# Shaping a minibinder against ribosomal protein uL24

Our target was uL24, a protein of the large ribosomal subunit. The site was a patch of strands, loops and a little helix, where arginines and lysines surround polar and greasy side chains.

The target sequence: MAKGLRIKRDDTVKVITGKDRGKTGRVLRVDPGRRRVFVEGLNMRKRHERPQQVPGTQRGSEVGGVVESEGPIHVSNVMLLDPNSGEPSRVGVRREDGRRVRVARRSGEKID

The starting binder, 67 residues with two helices joined by a loop: QDEIEREIEIYLEDFEEMVEEVREDGYLFEDPEYPEERMSVEEYIAYQKKQWDELLLERIKKKLKEQ

Structure prediction before any mutation:
């Protein structure tokens, strides 16, 4: 319960399970409380939004408000692509000189 | 060979760590394709294992081609 996510915004990840399996993308944001990440271009969801336009009566502000955005992906469905090797790996944490550093578990090398 | 054995060891460690994390959450998971549906912890783990095994096989085949 007390562990935060080891995947961070701006990491590149690969989806290894589910409908987007095999795809990669950059993490736009994370939700540590629900253990989810939002990956650019993946798990696109449609939702209805009201048009938000200036008060003018111009055309175009009346177009249907279906908006696509990235939906959540559970972190167990993705792996970080190690920036050193380009291979997917789970992220470990190691203490070095009293500091926590992230490592790619596959190689043992630091990520940051 | 030693590289294949290492790939299997990494896979087993990574999978077991994922299982531990999922069991610590302890609540039903959303189905990855149907967010309104829930899986029990054990159903989710079984679903994940099937796809993880496919991933391992792909990695082993890649290593054999490189070797």
């Amino acid at each position: 319960m007390a562990k935060g996510l080891r995947i961070k915004r701006d990491d590149t990840v690969k989806v290894i399970t589910g409908k987007d399996r095999g795809k990669t993308g950059r993490v736009l944001r994370v939700d540590p409380g629900r253990r989810r990440v939002f990956v650019e271009g993946l798990n696109m969801r449609k939702r209805h939004e009201r048009p938000q336009q200036v008060p003018g009566t111009q055309r175009g502000s009346e177009v249907g408000g279906v908006v696509e955005s990235e939906g959540p992906i559970h972190v167990s469905n993705v792996m970080l692509l190690d920036p050193n090797s380009g291979e997917p790996s789970r992220v470990g944490v190691r203490r070095e000189d009293g500091r926590r550093v992230r490592v790619a578990r596959r190689s043992g090398e630091k990520i940051d | 060979q030693d590289e294949i054995e290492r790939e299997i060891e990494i896979y087993l460690e990574d999978f077991e760590e994922m299982v531990e994390e999922v069991r610590e959450d302890g609540y039903l998971f959303e189905d990855p394709e149907y967010p309104e549906e829930r899986m029990s912890v054990e159903e989710y783990i079984a679903y994940q294992k099937k796809q993880w095994d496919e991933l391992l096989l792909e990695r082993i085949k890649k290593k054999l081609k490189e070797q």

A script chose the mutations, applying each set to the best binder so far, our working design. All structures and binding changes came from computer prediction, and none was measured in the lab.

## 1. D14Q/E21F/E54R

Under D14Q/E21F/E54R, predicted binding was far worse, and we kept the starting binder. Its D14, E21 and E54 had formed salt bridges with the target's R105, R90 and R21, respectively. The variant had no reliable pose. Removing three acids and adding an arginine probably suited this positive surface badly, though we could not single out one mutation.

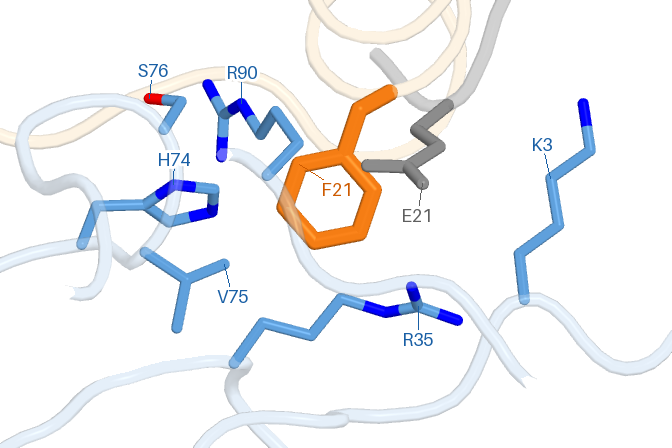
E21F near target R35, H74 and R90, with the old side chain gray, the new one orange and target residues blue. Here and below, any dashes link polar atoms that lie close in one sampled model; the text goes by what most predictions agree on, which may be fewer bonds.

## 2. M18D/R59W

The binder bearing M18D/R59W was predicted to engage the target far less tightly than the working design, so we dropped it. In the first helix, M18 had rested against target S76; in the second, R59 had paired with target E87. The model could not place this variant with confidence. Burying an acid or losing that charge pair could each have been costly.

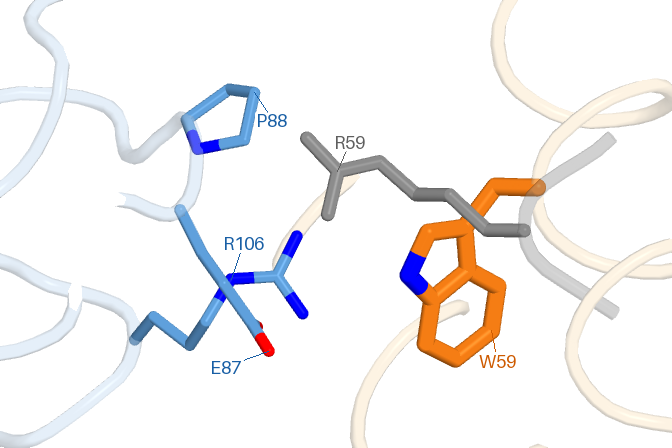
R59W beside target E87, P88 and R106.

## 3. E13A/D14N/R59E

For E13A/D14N/R59E, the computed call was far worse, and again nothing carried forward. Binder E13 had only grazed target R105, but D14 had formed a salt bridge with it. Asparagine removed that charge, and glutamate at 59 would face the target's acidic E87. Both were plausible liabilities, but no trustworthy pose emerged to check them against.

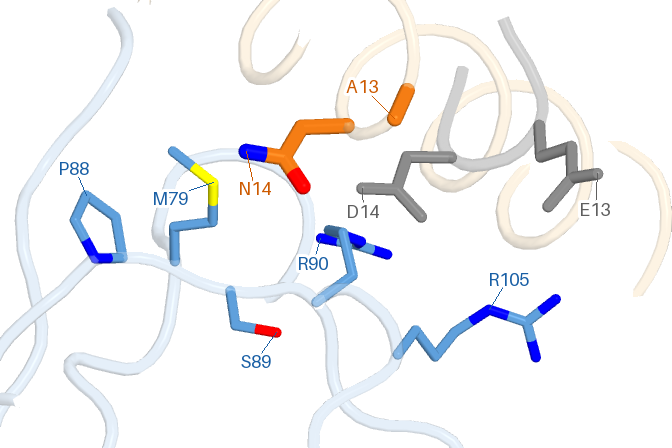
D14N and E13A near target R90 and R105.

## 4. Q48L

In this binder, Q48L reduced predicted binding and was set aside. The glutamine, in the second helix, had hydrogen-bonded to target T17 and N77. Leucine's side chain cannot do that, which may explain why this variant's placement was uncertain.

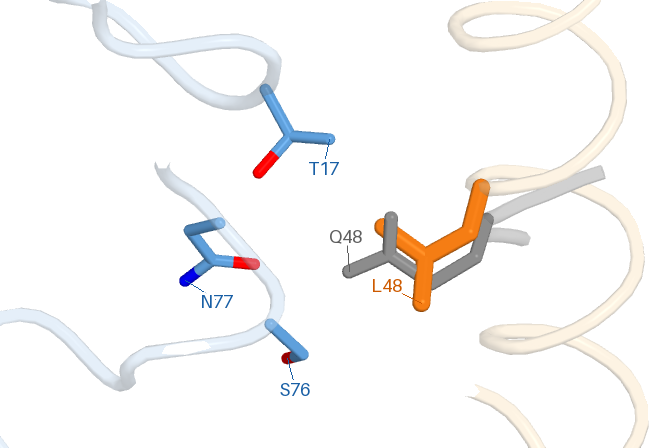
Q48L among target T17, S76 and N77.

## 5. D25E

Consider D25E. Relative to the working design, predicted affinity was raised, and we adopted it. At the end of the first helix, the glutamate kept the aspartate's salt bridge to target R35 and added a hydrogen bond to target H74. Binder E21 also picked up R35. One extra carbon apparently gave the same charge a more useful reach.

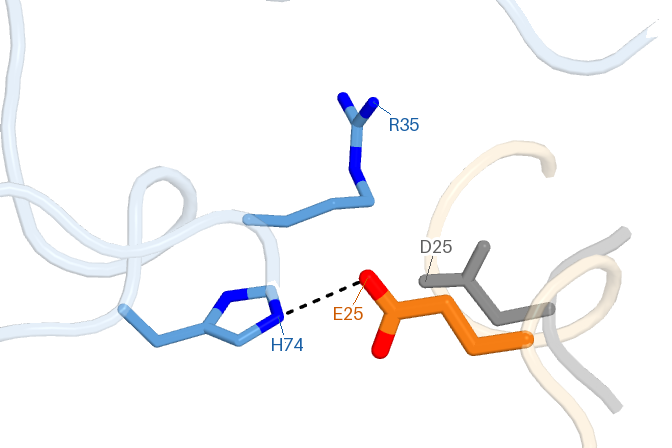
D25E with target R35 and H74.

## 6. D31N

Under D31N, predicted binding was essentially unaffected, so D31 stayed. Neither side chain at this loop position held a lasting contact. Elsewhere, a hydrogen bond to the backbone of target G18 passed from binder Q51 to Y47.

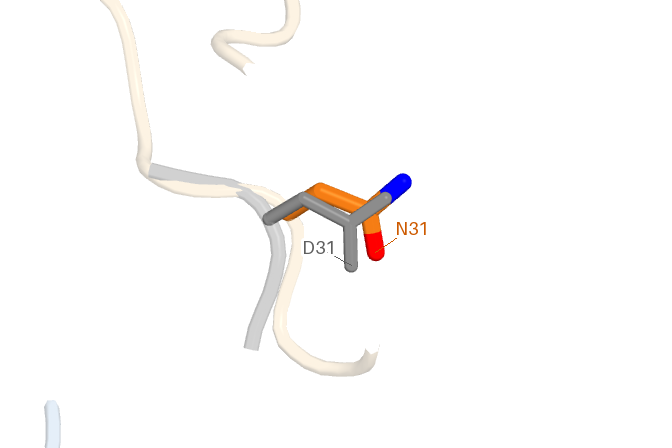
D31N, with no target residue close enough to draw.

## 7. E54I

The binder bearing E54I was expected to hold the target less tightly than the working design and was not kept. In the second helix, E54 had paired with target R21, while isoleucine found no steady partner. The salt bridge from binder E17 to target R90 also disappeared. In this setting, the lost charge pairs likely mattered.

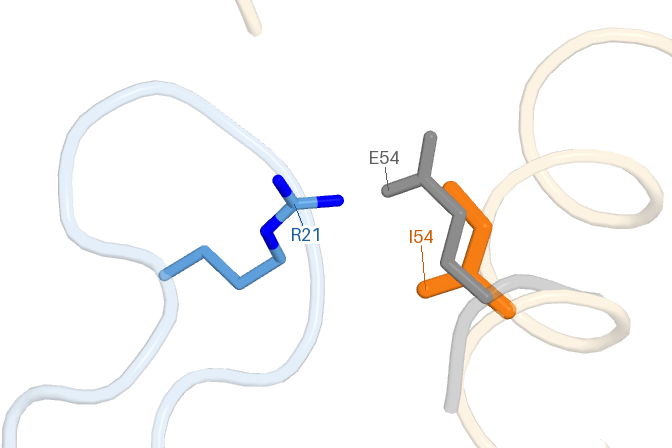
E54I opposite target R21.

## 8. L55Y

For L55Y, the computed call was no real difference, and the working design stood. Leucine, in the second helix, had just brushed target I16 and M79, and the larger tyrosine settled against both. A ring suits such greasy neighbours, but the added contact brought no clear gain.

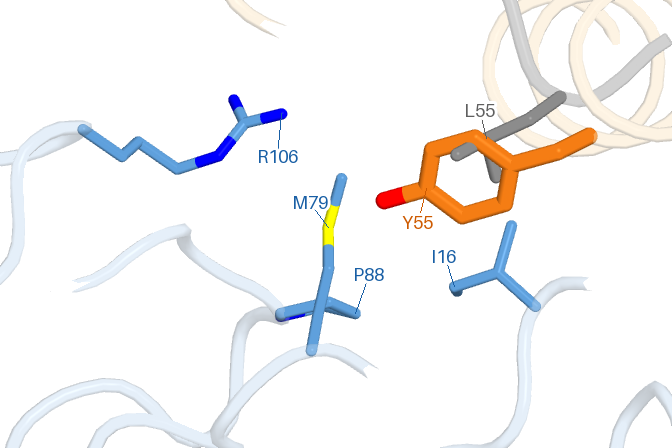
L55Y near target I16, M79 and P88.

## 9. M18V/L55Y

In this binder, M18V/L55Y boosted predicted binding, and both mutations carried forward. Y55 now lay against target P88 as well as I16 and M79. V18 only skimmed target S76, where methionine had sat firmly, while binder Q48 gained a hydrogen bond to that serine. Since L55Y alone had been neutral, valine made the difference in its company, perhaps by letting the helices seat differently.

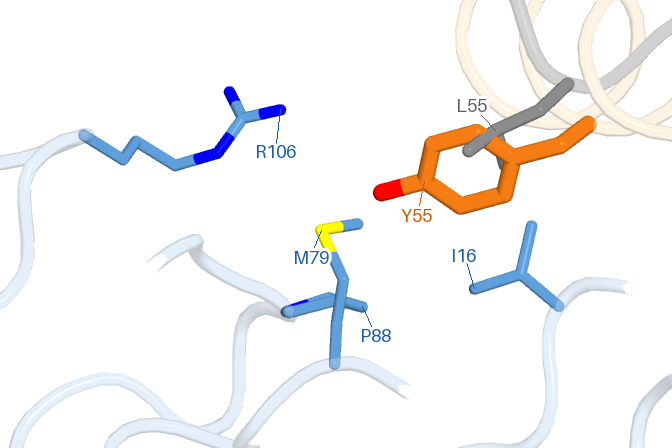
L55Y with target I16, M79, P88 and R106.

## 10. F29Q/Q48L/Q51G

Consider F29Q/Q48L/Q51G. Predicted affinity rose, making this our working design. In the loop, Q29 traded phenylalanine's contact with target H74 for hydrogen bonds to target R34 and R36. L48 gave up glutamine's hydrogen bonds and nestled against target S76 and N77. Position 51 lost its side-chain contacts, but the glycine backbone hydrogen-bonded to target T17.

Remember that Q48L alone had hurt. Perhaps glycine allowed a closer approach that suited leucine, although the loop mutation could also have contributed.

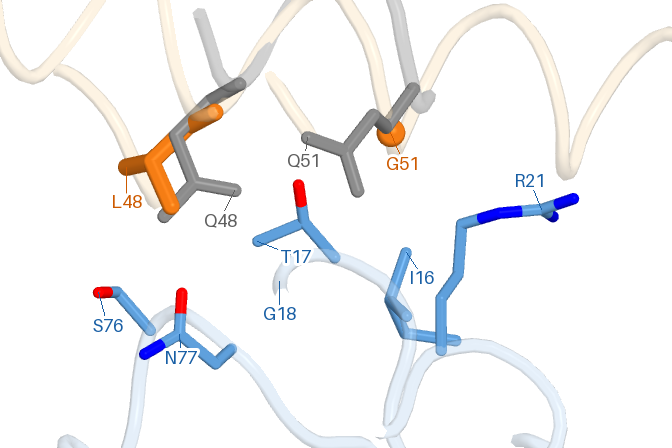
Q48L and Q51G near target T17, S76 and N77.

## 11. E21D/V22F/Y34E

Under E21D/V22F/Y34E, predicted binding was worse, and we discarded the set. Binder D21 kept the salt bridge to target R90 and added one to K3. F22, like the valine before it, made only glancing contact. In the loop, E34 replaced tyrosine's packing against target R45 with a salt bridge, while Q29 lost its bond to target R34. These contacts did not readily explain the decline.

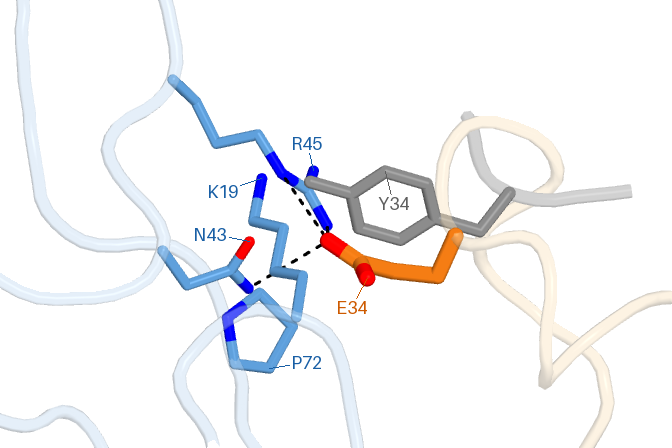
Y34E near target N43 and R45.

## 12. D31Y/L48Y

The binder bearing D31Y/L48Y was predicted to bind far less tightly than the working design, which we retained. Binder D31 had by now acquired a salt bridge to target R45; tyrosine gave that up for contacts with target D31, R34 and P72. Y48 left target S76 and lay against T17, G18 and N77. The lost charge pair, or a ring too bulky for position 48, may have been responsible.

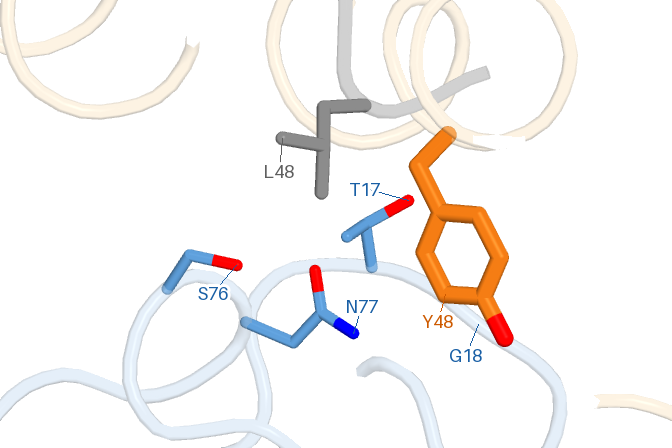
L48Y among target T17, G18, S76 and N77.

## 13. D2S/L28P/E54I

For D2S/L28P/E54I, the computed call was better, and all three carried forward. Position 2 stayed clear of the target, and P28 leaned on target H74 as leucine had. I54 lost the salt bridge to target R21 but, unlike in round 7, lay against that arginine. Binder E58 paired with R21 in this design, possibly making E54's charge dispensable. Y55 also gained a hydrogen bond to target R106. No single mutation could claim the credit.

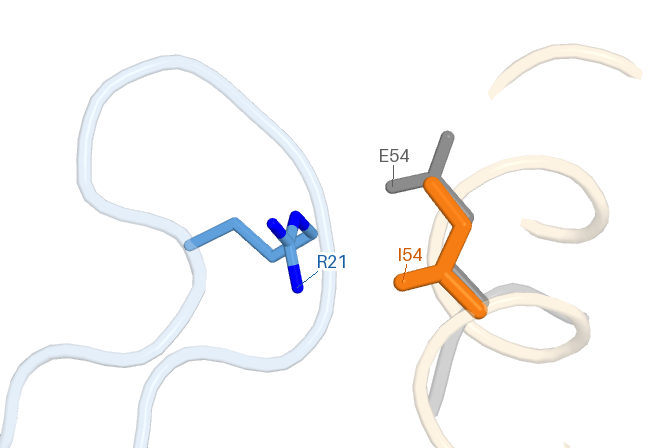
E54I beside target R21.

## 14. L12K/Y27E/R38L

In this binder, L12K/Y27E/R38L sharply reduced predicted binding and was rejected. Binder L12 and R38 had made no stable target contact, and Y27 had scarcely reached target H74. The variant yielded no dependable pose. The old contacts explained little; the mutations may have disturbed the binder's own fold.

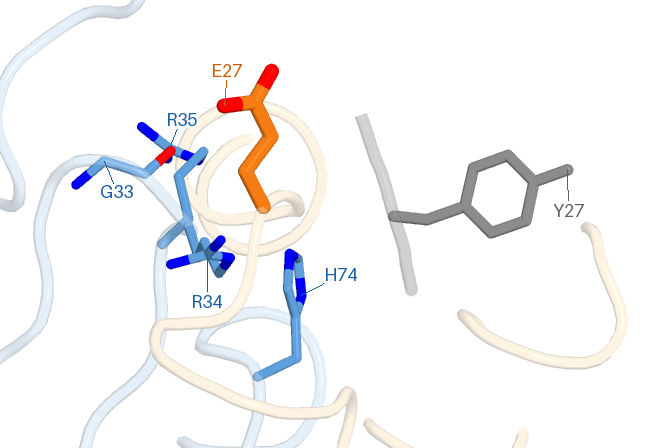
Y27E, laid onto the earlier design's pose, near target R34, R35 and H74.

## 15. E17L/L48N

Consider E17L/L48N. Predicted affinity fell steeply, so neither was kept. In the first helix, E17 had bridged target R90 and R105, whereas leucine merely rested against R105. N48 exchanged leucine's packing for hydrogen bonds to target S76 and N77. Those bonds apparently could not make up for the lost charge pairs and packing.

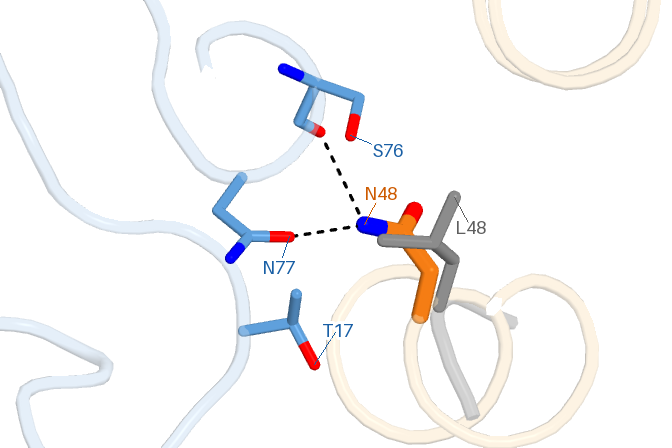
L48N with target T17, S76 and N77.

## 16. Y34N

Under Y34N, predicted binding was about the same, and Y34 remained. The tyrosine no longer had a steady target contact, and asparagine made none. Gains and losses elsewhere in the interface seemed to balance.

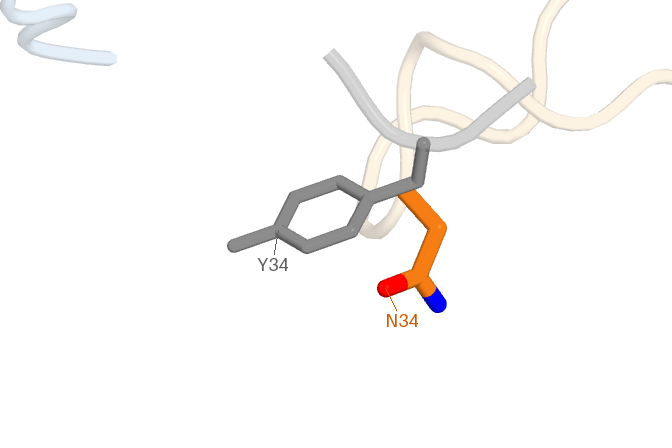
Y34N, with no target residue near enough to show.

## 17. I10Q/R59W

The binder bearing I10Q/R59W was predicted to engage the target far less tightly than the working design and was dropped. Binder I10 had lain against target R106, and R59 had paired with target E87. Neither replacement held a contact. Every replacement of R59 had fared badly, suggesting that its salt bridge mattered, though it was never mutated alone.

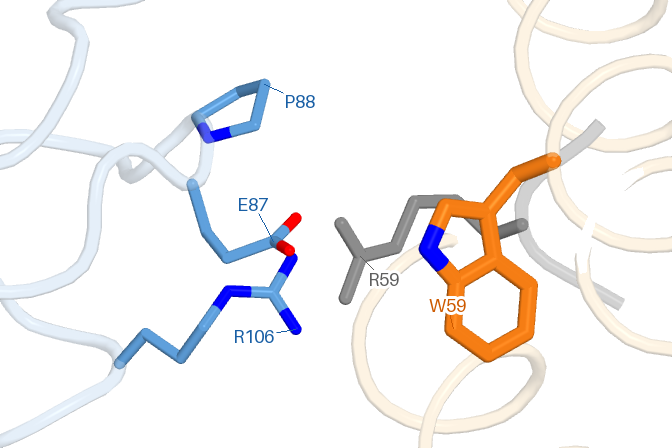
R59W near target E87 and R106.

## What the target wanted

The best design came from round 13. It carried D2S/M18V/D25E/L28P/F29Q/Q48L/Q51G/E54I/L55Y, had a confidently modelled interface and was predicted to bind far better than the start.

Its sequence: QSEIEREIEIYLEDFEEVVEEVREEGYPQEDPEYPEERMSVEEYIAYLKKGWDIYLLERIKKKLKEQ

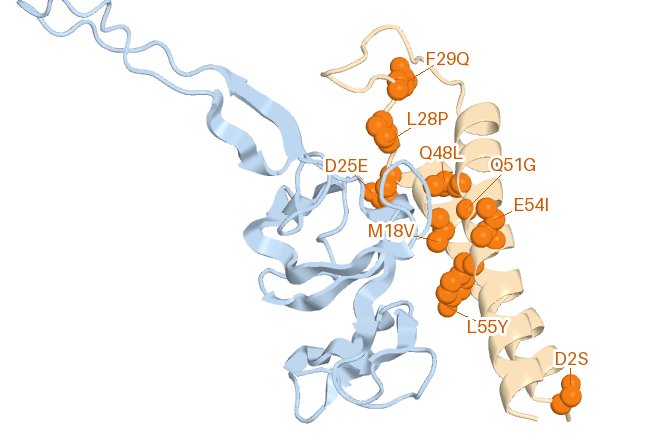
The final complex, with the target pale blue, the binder pale orange and side chains differing from the start as orange spheres.

The predictions favored an acidic first helix, with binder E7 facing target R106, and D14, E17 and E21 along target R90, R105 and R35. Glutamate was preferred to aspartate at 25. Among these acids, the nonpolar I10 and V18 lay against target R106 and S76.

On the second helix, the predictions favored aromatic W52 and Y55 over target I16 and M79, Y44 hydrogen-bonding to target S76, and Y47 against target T17 and G18. Charge pairs completed that face, binder E58 with target R21 and binder R59 with target E87. Leucine at 48 and isoleucine at 54 helped only as parts of combinations, and each hurt alone on an earlier design.

The models argued against stripping the acids at 14, 17 and 21, replacing R59, or putting tyrosine or asparagine at 48, although all of that evidence came from combined mutations. They also warned against judging a side chain without its neighbours, or assuming that more contacts would mean tighter predicted binding.